A threonine on a loop of the target, hydrogen-bonded to the backbone of the starting binder, marked one side of the binding site. The site also took in a helix face with exposed glycines and alanines, and strands bearing valines and glutamates. The target was a RimJ/RimL family protein N-acetyltransferase from Saccharopolyspora, and the binder was a 67-residue miniprotein. None of these binders was made or assayed; structures and binding effects alike were computed.

Target sequence: MEVPVEIPAGPYRLRRWRSGDVGQVFRACQDPEIQRWTTVPVPYTEADAEGFVAGVGDQPVFAVTERGDDVLGSFGLVVEGEHGEVGCWVAPWARRIGVGEAAGRGLARWALGEAGLRRLEWIADVGNGASLRLAARIGFVPERTLPDYLENRDGTRSDAVLAVLHESP

Starting binder, the first working design: MTVEEFKELIKKELIAAKNSKEELAEAKAKLYKIAFKNYKKFKEEVRNFKFKDEDGDEHSFYFPLFP

Predicted starting complex, target first:
Amino acid sequence: MEVPVEIPAGPYRLRRWRSGDVGQVFRACQDPEIQRWTTVPVPYTEADAEGFVAGVGDQPVFAVTERGDDVLGSFGLVVEGEHGEVGCWVAPWARRIGVGEAAGRGLARWALGEAGLRRLEWIADVGNGASLRLAARIGFVPERTLPDYLENRDGTRSDAVLAVLHESP
Amino acid sequence: MTVEEFKELIKKELIAAKNSKEELAEAKAKLYKIAFKNYKKFKEEVRNFKFKDEDGDEHSFYFPLFP
């Protein structure tokens, strides 16, 4: 799969990560909601931010931006065959302005279009209402509950919702 | 690489880098590249991988991107 340098996402764009993004990644990942619902390291360190930005490489994992270089979130895919699992976070300073829906739609349009994927998956903790509502706004439809699917930081496990998208939104 | 081999690499790299900010960032970049390339294979086994070294220091590795 050829990973583009940029994907349009309404008023936003998805672009490759850059070393200059490290500071904003570090600051965003201090956020308790990101730490609660994603697998970012906790405590989140500068080494983690540097490692993330340098470690992405050629994977379809993008910084969400608007006009300047401000980082509004991270949206990406883990691809296996013709399927992709979406992973994302929205920076605390970029919430409630439509970033997640626009970025998710842009990623999905590219993934199901030019990238040739046939199925996108969204997997979120059953208690993560914000994530599940976002997935629905993008067009994902719940398919099933995955019992005890997610391992939490404390070693307990949580049920997840698997939502799917087959057609470009 | 197997999941068990990757877990041993995580331990080796993080322990070796624990006293240098620069070395730790380099170790994490190396480990994150491997994790991204093998996400489906490794996801559940290294999503939240913790260990303690011989000095009693705790270390953790989390897959860096996804919920």
């Amino acid at each position: 799969m050829e990973v583009p340098v940029e994907i349009p996402a309404g008023p936003y764009r998805l672009r490759r990560w850059r070393s200059g993004d490290v500071g904003q990644v570090f600051r965003a990942c201090q956020d308790p909601e990101i730490q609660r619902w994603t697998t970012v390291p906790v405590p989140y360190t500068e080494a983690d931010a540097e490692g993330f930005v340098a470690g992405v490489g050629d994977q379809p994992v993008f910084a969400v931006t608007e006009r300047g270089d401000d980082v509004l979130g991270s949206f990406g895919l883990v691809v296996e065959g013709e399927h992709g699992e979406v992973g994302c976070w929205v920076a605390p300073w970029a919430r409630r302005i439509g970033v997640g829906e626009a970025a998710g739609r842009g990623l999905a349009r590219w993934a199901l279009g030019e990238a040739g994927l046939r199925r996108l998956e969204w997997i979120a903790d059953v208690g993560n209402g914000a994530s599940l509502r976002l997935a629905a706004r993008i067009g994902f439809v719940p398919e099933r509950t995955l019992p005890d699917y997610l391992e939490n930081r404390d070693g307990t496990r949580s049920d997840a919702v698997l939502a799917v998208l087959h057609e470009s939104p | 690489m197997t999941v068990e081999e990757f877990k041993e690499l995580i331990k080796k790299e993080l322990i070796a880098a624990k006293n240098s900010k620069e070395e730790l960032a380099e170790a994490k970049a190396k480990l994150y590249k491997i994790a991204f390339k093998n996400y489906k294979k490794f996801k559940e086994e290294v999503r939240n991988f913790k260990f303690k070294d011989e000095d009693g220091d705790e270390h953790s590795f989390y897959f860096p991107l996804f919920p």

## Variant 1: L24F and Y39W

With L24F and Y39W, both in the binder's second helix, predicted binding was weaker. Phe24 rested on target Ala47, as leucine had. Trp39 kept the tyrosine's contact with target Val78 and its hydrogen bond to Glu85, but stopped packing against that glutamate. Binder Ala25 and Lys28 also lost packing, suggesting that the larger rings unsettled the helix.

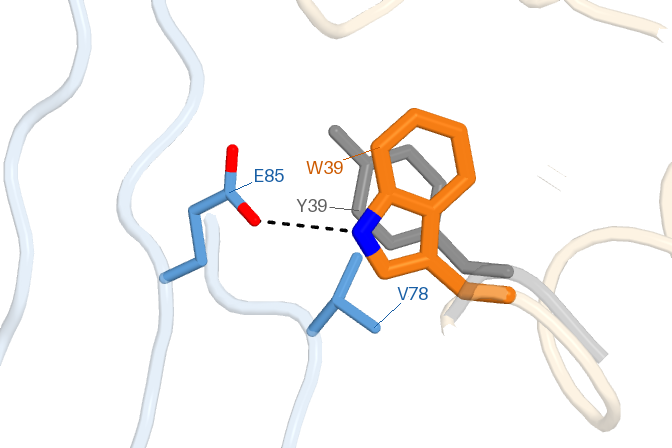
Y39W beside target Val78 and Glu85, with the old side chain gray, the new one orange and target residues blue. The close-ups each come from a single predicted structure, whose polar contacts are dashed; only those that persist from model to model count as bonds in the text.

## Variant 2: K33R and F36N

Predicted affinity fell sharply with K33R and F36N. Binder Phe36 had lain against target Phe52, Gly55, Val56 and Gln59, whereas the small, polar asparagine hardly reached the surface. Arg33 added a hydrogen bond to the backbone of target Ala54, probably poor compensation for the lost nonpolar packing.

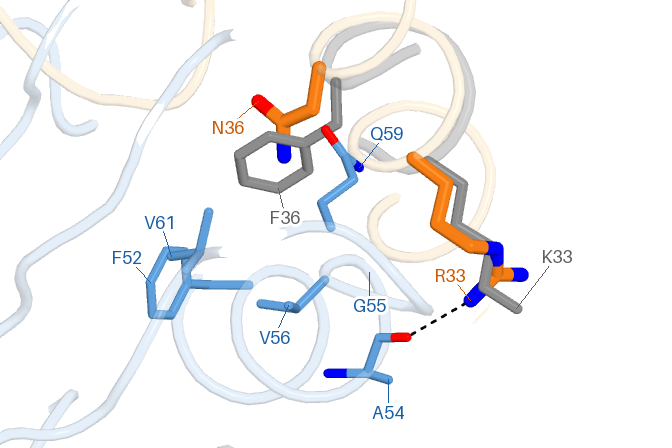
F36N and K33R with target Phe52, Ala54, Gly55, Val56 and Gln59.

## Variant 3: F36W and P64V

The variant carrying F36W and P64V was predicted to bind far worse. Trp36 hydrogen-bonded to target Gln59 and touched Val61, but left Phe52, Gly55 and Val56. In the binder's tail, Val64 gained packing on target Val40 and Pro41, while binder Tyr32 lost its hydrogen bond to target Asp48. Tryptophan may have been too bulky to sit where phenylalanine had.

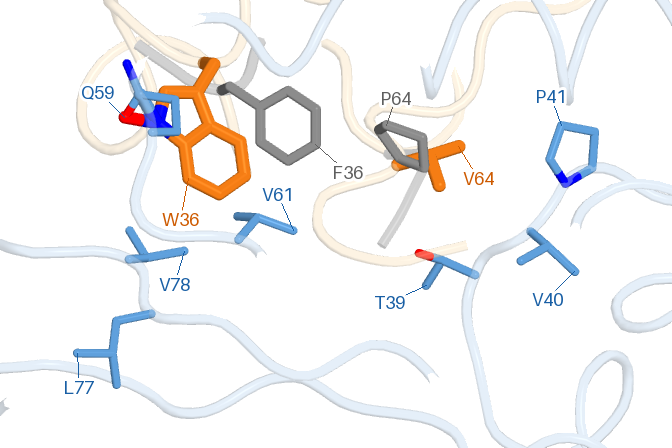
F36W and P64V with target Val40, Pro41, Gln59 and Val61.

## Variant 4: K21H and K28D

K21H and K28D made the modelled interaction much weaker. The binder's lysines had formed salt bridges with target Glu46 and Asp48, respectively, and both bridges vanished. His21 instead lay against target Ala47 and Glu50, and Asp28 against Gly51. Placing a negative charge beside this acidic helix plausibly added repulsion.

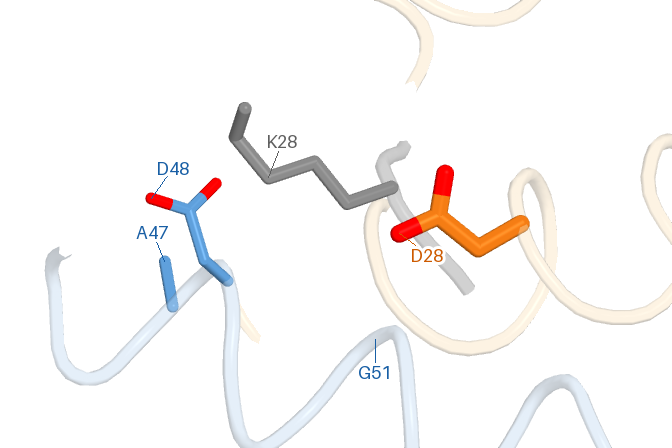
K28D beside target Ala47, Asp48 and Gly51.

## Variant 5: N48L and P67L

N48L and P67L were predicted to be tolerated, with no clear gain, and were not kept. In the binder's first strand, Leu48 exchanged a hydrogen bond to the backbone of target Arg153 for packing on Glu151 and Arg153. The terminal Leu67 only grazed the target, where proline had rested on Thr38 and Gly87. Gain and loss may have cancelled.

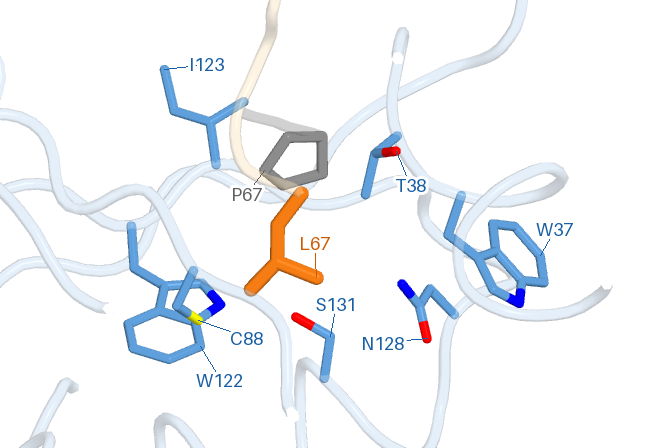
P67L near target Trp37, Thr38, Cys88 and Ile123.

## Variant 6: K50E and F63A

Predicted affinity fell with K50E and F63A. Binder position 50 had no lasting target contact either way, and Ala63 preserved the backbone hydrogen bond to target Thr39. Farther off, binder Tyr39 lost its hold on target Glu85, so the cost may have been indirect.

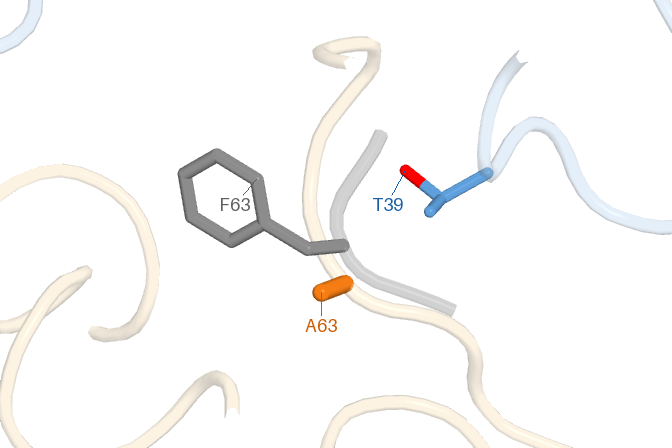
F63A beside target Thr39.

## Variant 7: K40N and L65F

K40N and L65F left predicted binding about the same, and the working design stood. Asn40 hydrogen-bonded to target Glu80 but gave up the lysine's salt bridge with Glu121. Phe65 bonded through its backbone to target Thr39, which leucine had only brushed, while binder Tyr39 disengaged from target Glu85. The exchange appeared roughly even.

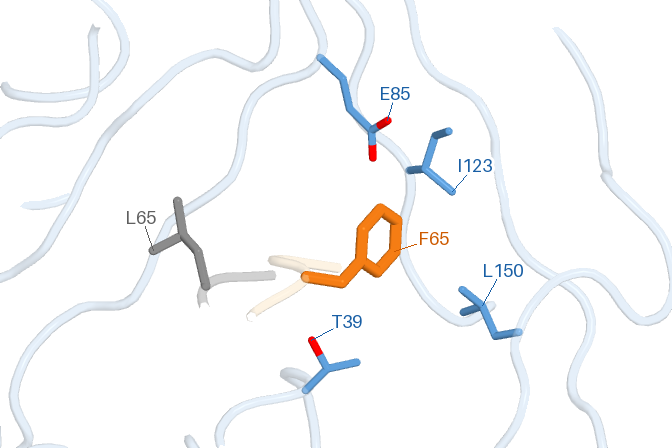
L65F with target Thr39, Glu85, Ile123 and Leu150, the old binder laid onto the new pose.

## Variant 8: A25S and K50G

Together, A25S and K50G were predicted to be damaging. Ser25 retained the alanine's packing on target Ala47 and Glu50 and added a hydrogen bond to Glu50. Gly50 stayed clear of the target, and binder Tyr39 lost packing on target Glu85. These contacts explained little, though a flexible glycine could have loosened the binder's strand.

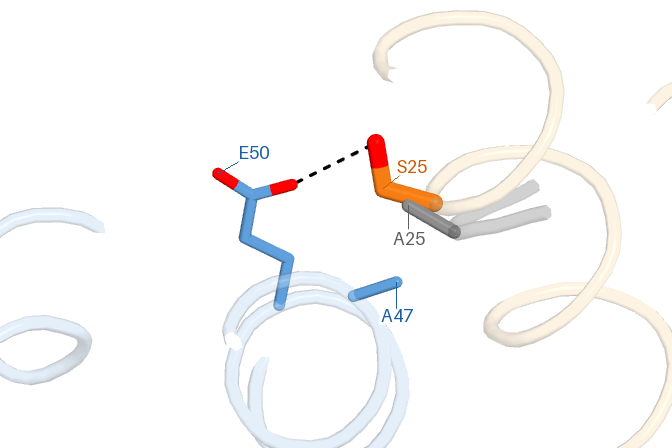
A25S beside target Ala47 and Glu50.

## Variant 9: R47E and L65E

The modelled interaction got weaker with R47E and L65E. Binder Arg47 had leaned on target Thr39; its replacement put a negative charge near target Glu151. Glu65 gained hydrogen bonds to target Thr39 and packing on Thr38 and Val40. The likely repulsion, along with binder Tyr39 leaving target Glu85, may have outweighed those gains.

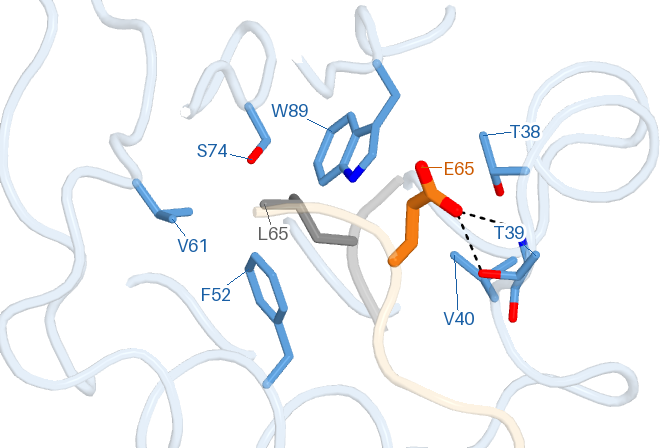
L65E among target Thr38, Thr39, Val40 and Trp89.

## Variant 10: K37R and K50V

With K37R and K50V, the binder was predicted to bind worse. Arg37 skimmed target Gln59 just as lysine had, and Val50 made no persistent contact. Binder Lys40 lost its salt bridge with target Glu121, but contacts at the changed positions offered no explanation.

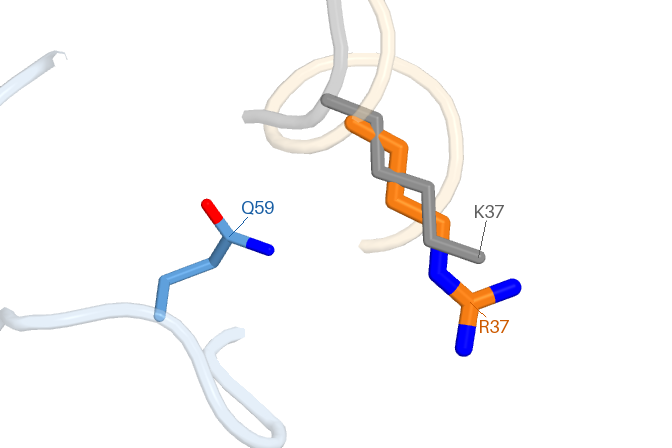
K37R near target Gln59.

## Variant 11: L65Y and P67N

Predicted affinity was essentially unchanged by L65Y and P67N, so neither was carried forward. Unlike the loosely placed leucine, Tyr65 packed against target Val61, Gly76, Val78 and Gly87 and hydrogen-bonded to the strand backbone and Thr39. Asn67 traded the proline's packing for a hydrogen bond to the backbone of target Ile123. The cost of taking polar groups out of water may have offset the new contacts.

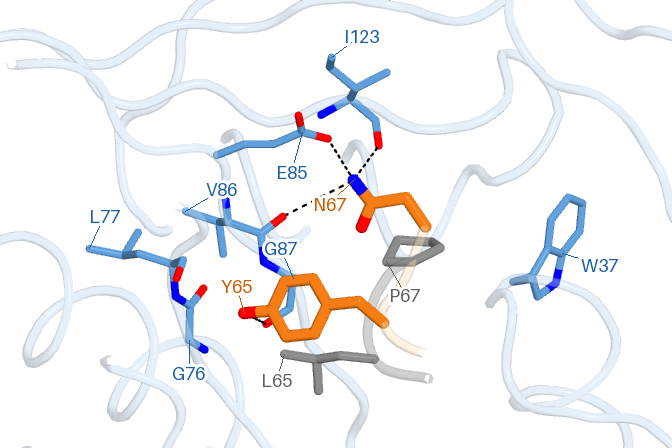
L65Y and P67N with target Gly76, Leu77, Gly87 and Ile123.

## Variant 12: A25I and L65V

Predicted binding was weaker after A25I and L65V. Ile25 reached the same target residues as alanine, Ala47 and Glu50, and Val65 remained at the fringe of the interface. Binder Ala29 came away from target Gly51, hinting that the branched isoleucine held the helices apart.

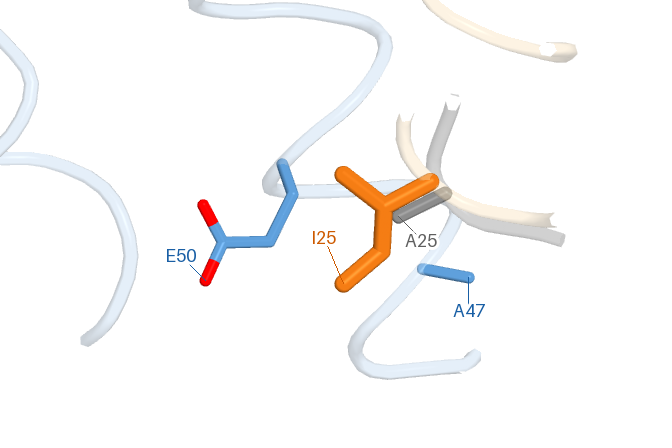
A25I beside target Ala47 and Glu50.

## Variant 13: K28I and E44D

K28I and E44D raised predicted affinity, and both entered the working design. Ile28 gave up the salt bridge with target Asp48 and lay on Ala47 and Gly51, a patch suited to a nonpolar side chain. The shorter Asp44 lost the salt bridge with target Arg157. Binder Tyr32, Phe36 and Lys40 also lost contacts, so a better fit at position 28 was only a tentative explanation.

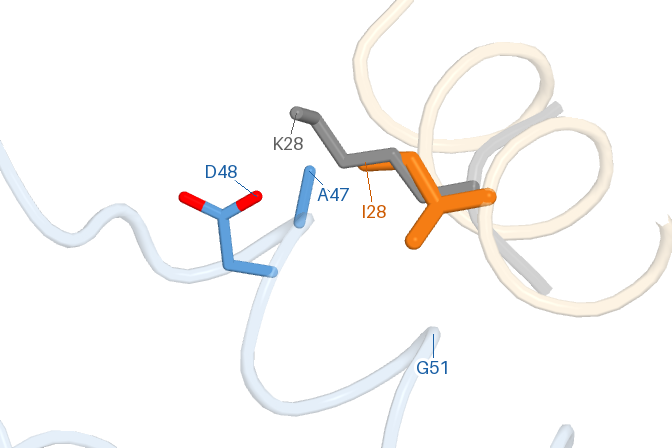
K28I beside target Ala47, Asp48 and Gly51.

## Variant 14: Y32F and P67L

On the new working design, Y32F and P67L were predicted to be neutral and were not retained. Phe32 kept the tyrosine's packing on target Gly51 and Phe52 and added Gly55. The hydroxyl had already lost its bond to target Asp48, which may have made it dispensable. Leu67 settled against target Cys88 and Trp122, replacing a proline that by then made only glancing contact.

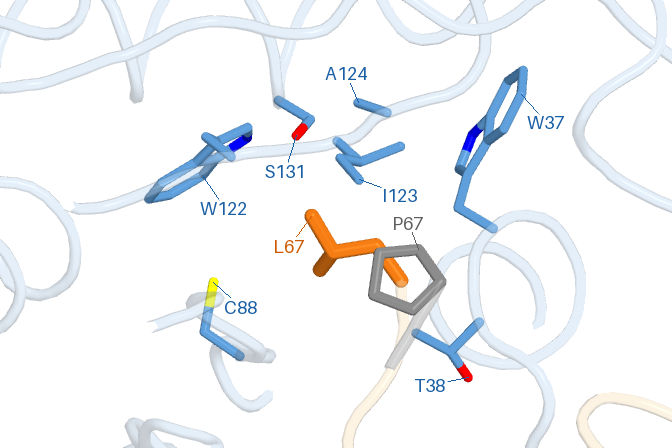
P67L with target Trp37, Thr38, Cys88 and Trp122.

## Variant 15: N48F and L65G

The modelled interaction got stronger with N48F and L65G, and both were carried forward. Binder Asn48 had scarcely reached the target in the working design, whereas Phe48 spread across target Thr39, Glu151, Asn152 and Arg153. Gly65 surrendered the leucine's packing on target Val61 but may have let the tail settle: binder Tyr62 gained a hydrogen bond to the backbone of target Val42, and the backbone of binder Pro64 bonded to target Thr39. Either change could have been responsible.

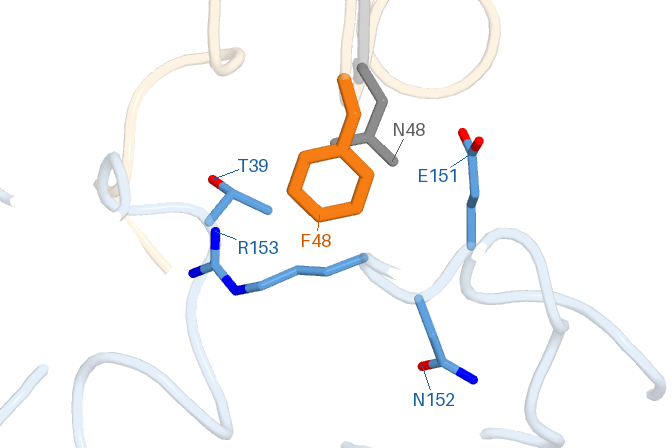
N48F with target Thr39, Glu151, Asn152 and Arg153.

## Variant 16: K52V and F63K

The pairing of K52V with F63K was predicted to be damaging. Binder position 52 stayed away from the target, and Lys63 kept the backbone hydrogen bond to target Thr39. Binder Lys43 lost its salt bridge with target Glu85, while binder Asp44 gained one with target Arg157, leaving the cause unclear.

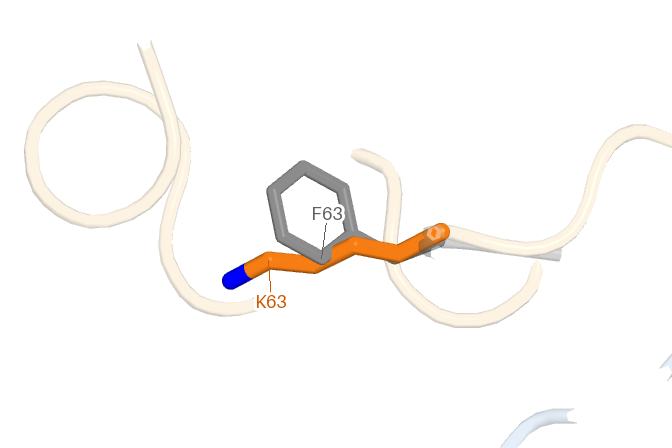
F63K, with no target residue near enough to be drawn.

## Variant 17: R47Y and F66K

R47Y and F66K lowered predicted affinity. Tyr47 still packed against target Thr39 and Glu151 but lacked the arginine's hydrogen bond to the Glu151 backbone. Lys66 formed a salt bridge with target Glu85 while abandoning the phenylalanine's contact with Val78. The new charge pair apparently did not make up for these losses.

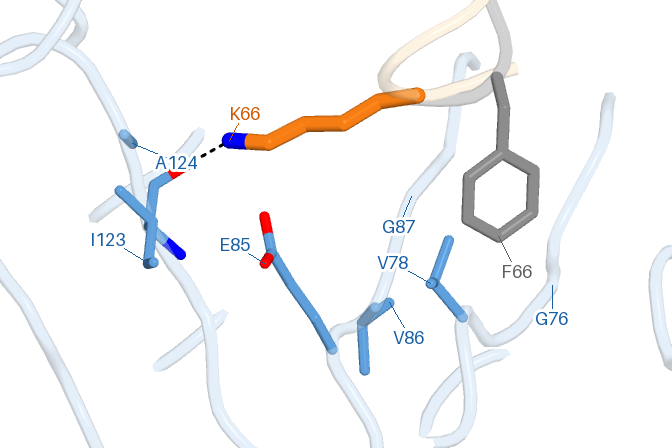
F66K with target Gly76, Val78, Glu85 and Gly87.

## Variant 18: A35F and F63K

A35F and F63K were predicted to be advantageous together and joined the working design. Phe35, like alanine, had no steady contact with the target; Lys63 kept its backbone hydrogen bond to target Thr39 and added packing there. Binder Phe36 gained target Val78, and binder Tyr39 regained target Glu85, although binder Tyr62 lost its bond to target Val42. Since F63K had fared worse alongside K52V, Phe35 may have helped by adjusting the helix from within, but it was never tried alone.

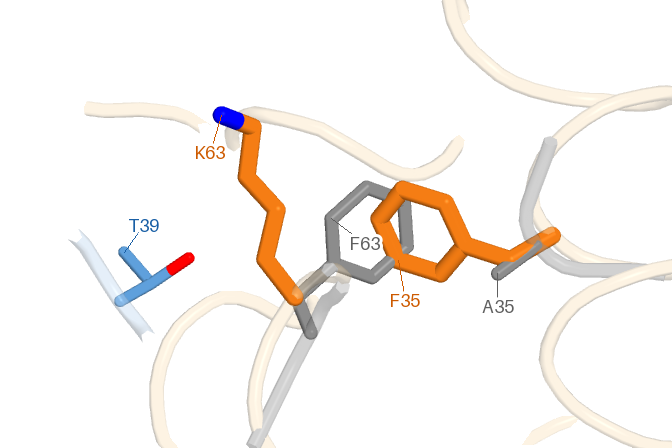
F63K and A35F with target Thr39.

## The final design

The best design combined K28I, A35F, E44D, N48F, F63K and L65G, and was predicted to bind far better than the start, with a confidently modelled interface.

Final sequence: MTVEEFKELIKKELIAAKNSKEELAEAIAKLYKIFFKNYKKFKDEVRFFKFKDEDGDEHSFYKPGFP

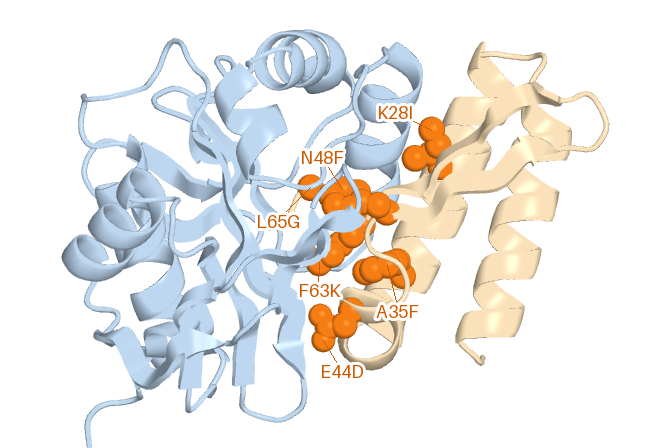
The whole final complex, with the target pale blue, the binder pale orange and side chains that differ from the start as orange spheres.

## What the predictions favored

Against the target's Ala47, Gly51 and Gly55, the predictions favored a largely nonpolar binder helix face: Leu24 and Ile28, small alanines at 25 and 29, and tyrosine or phenylalanine at 32. Phenylalanine was preferred at 36, where variants with asparagine or tryptophan fared far worse. Farther along, polar side chains suited the surface, with binder Tyr39 and Lys43 engaging target Glu85, and binder Asp44 ultimately hydrogen-bonding to target Tyr149.

Around target Thr39 and Glu151, the favored binder had arginine at 47 and an aromatic ring at 48. Its tail held target Thr39 through backbone hydrogen bonds from positions 63 and 66, with glycine at 65 and Phe66 covering target Val78 and Gly87.

Because changes came in pairs, these single-position preferences remained inferences. On that footing, the predictions argued against acidic residues at binder positions 28 and 47, extra bulk at 25 or 36, and lysine in place of the ring at 66.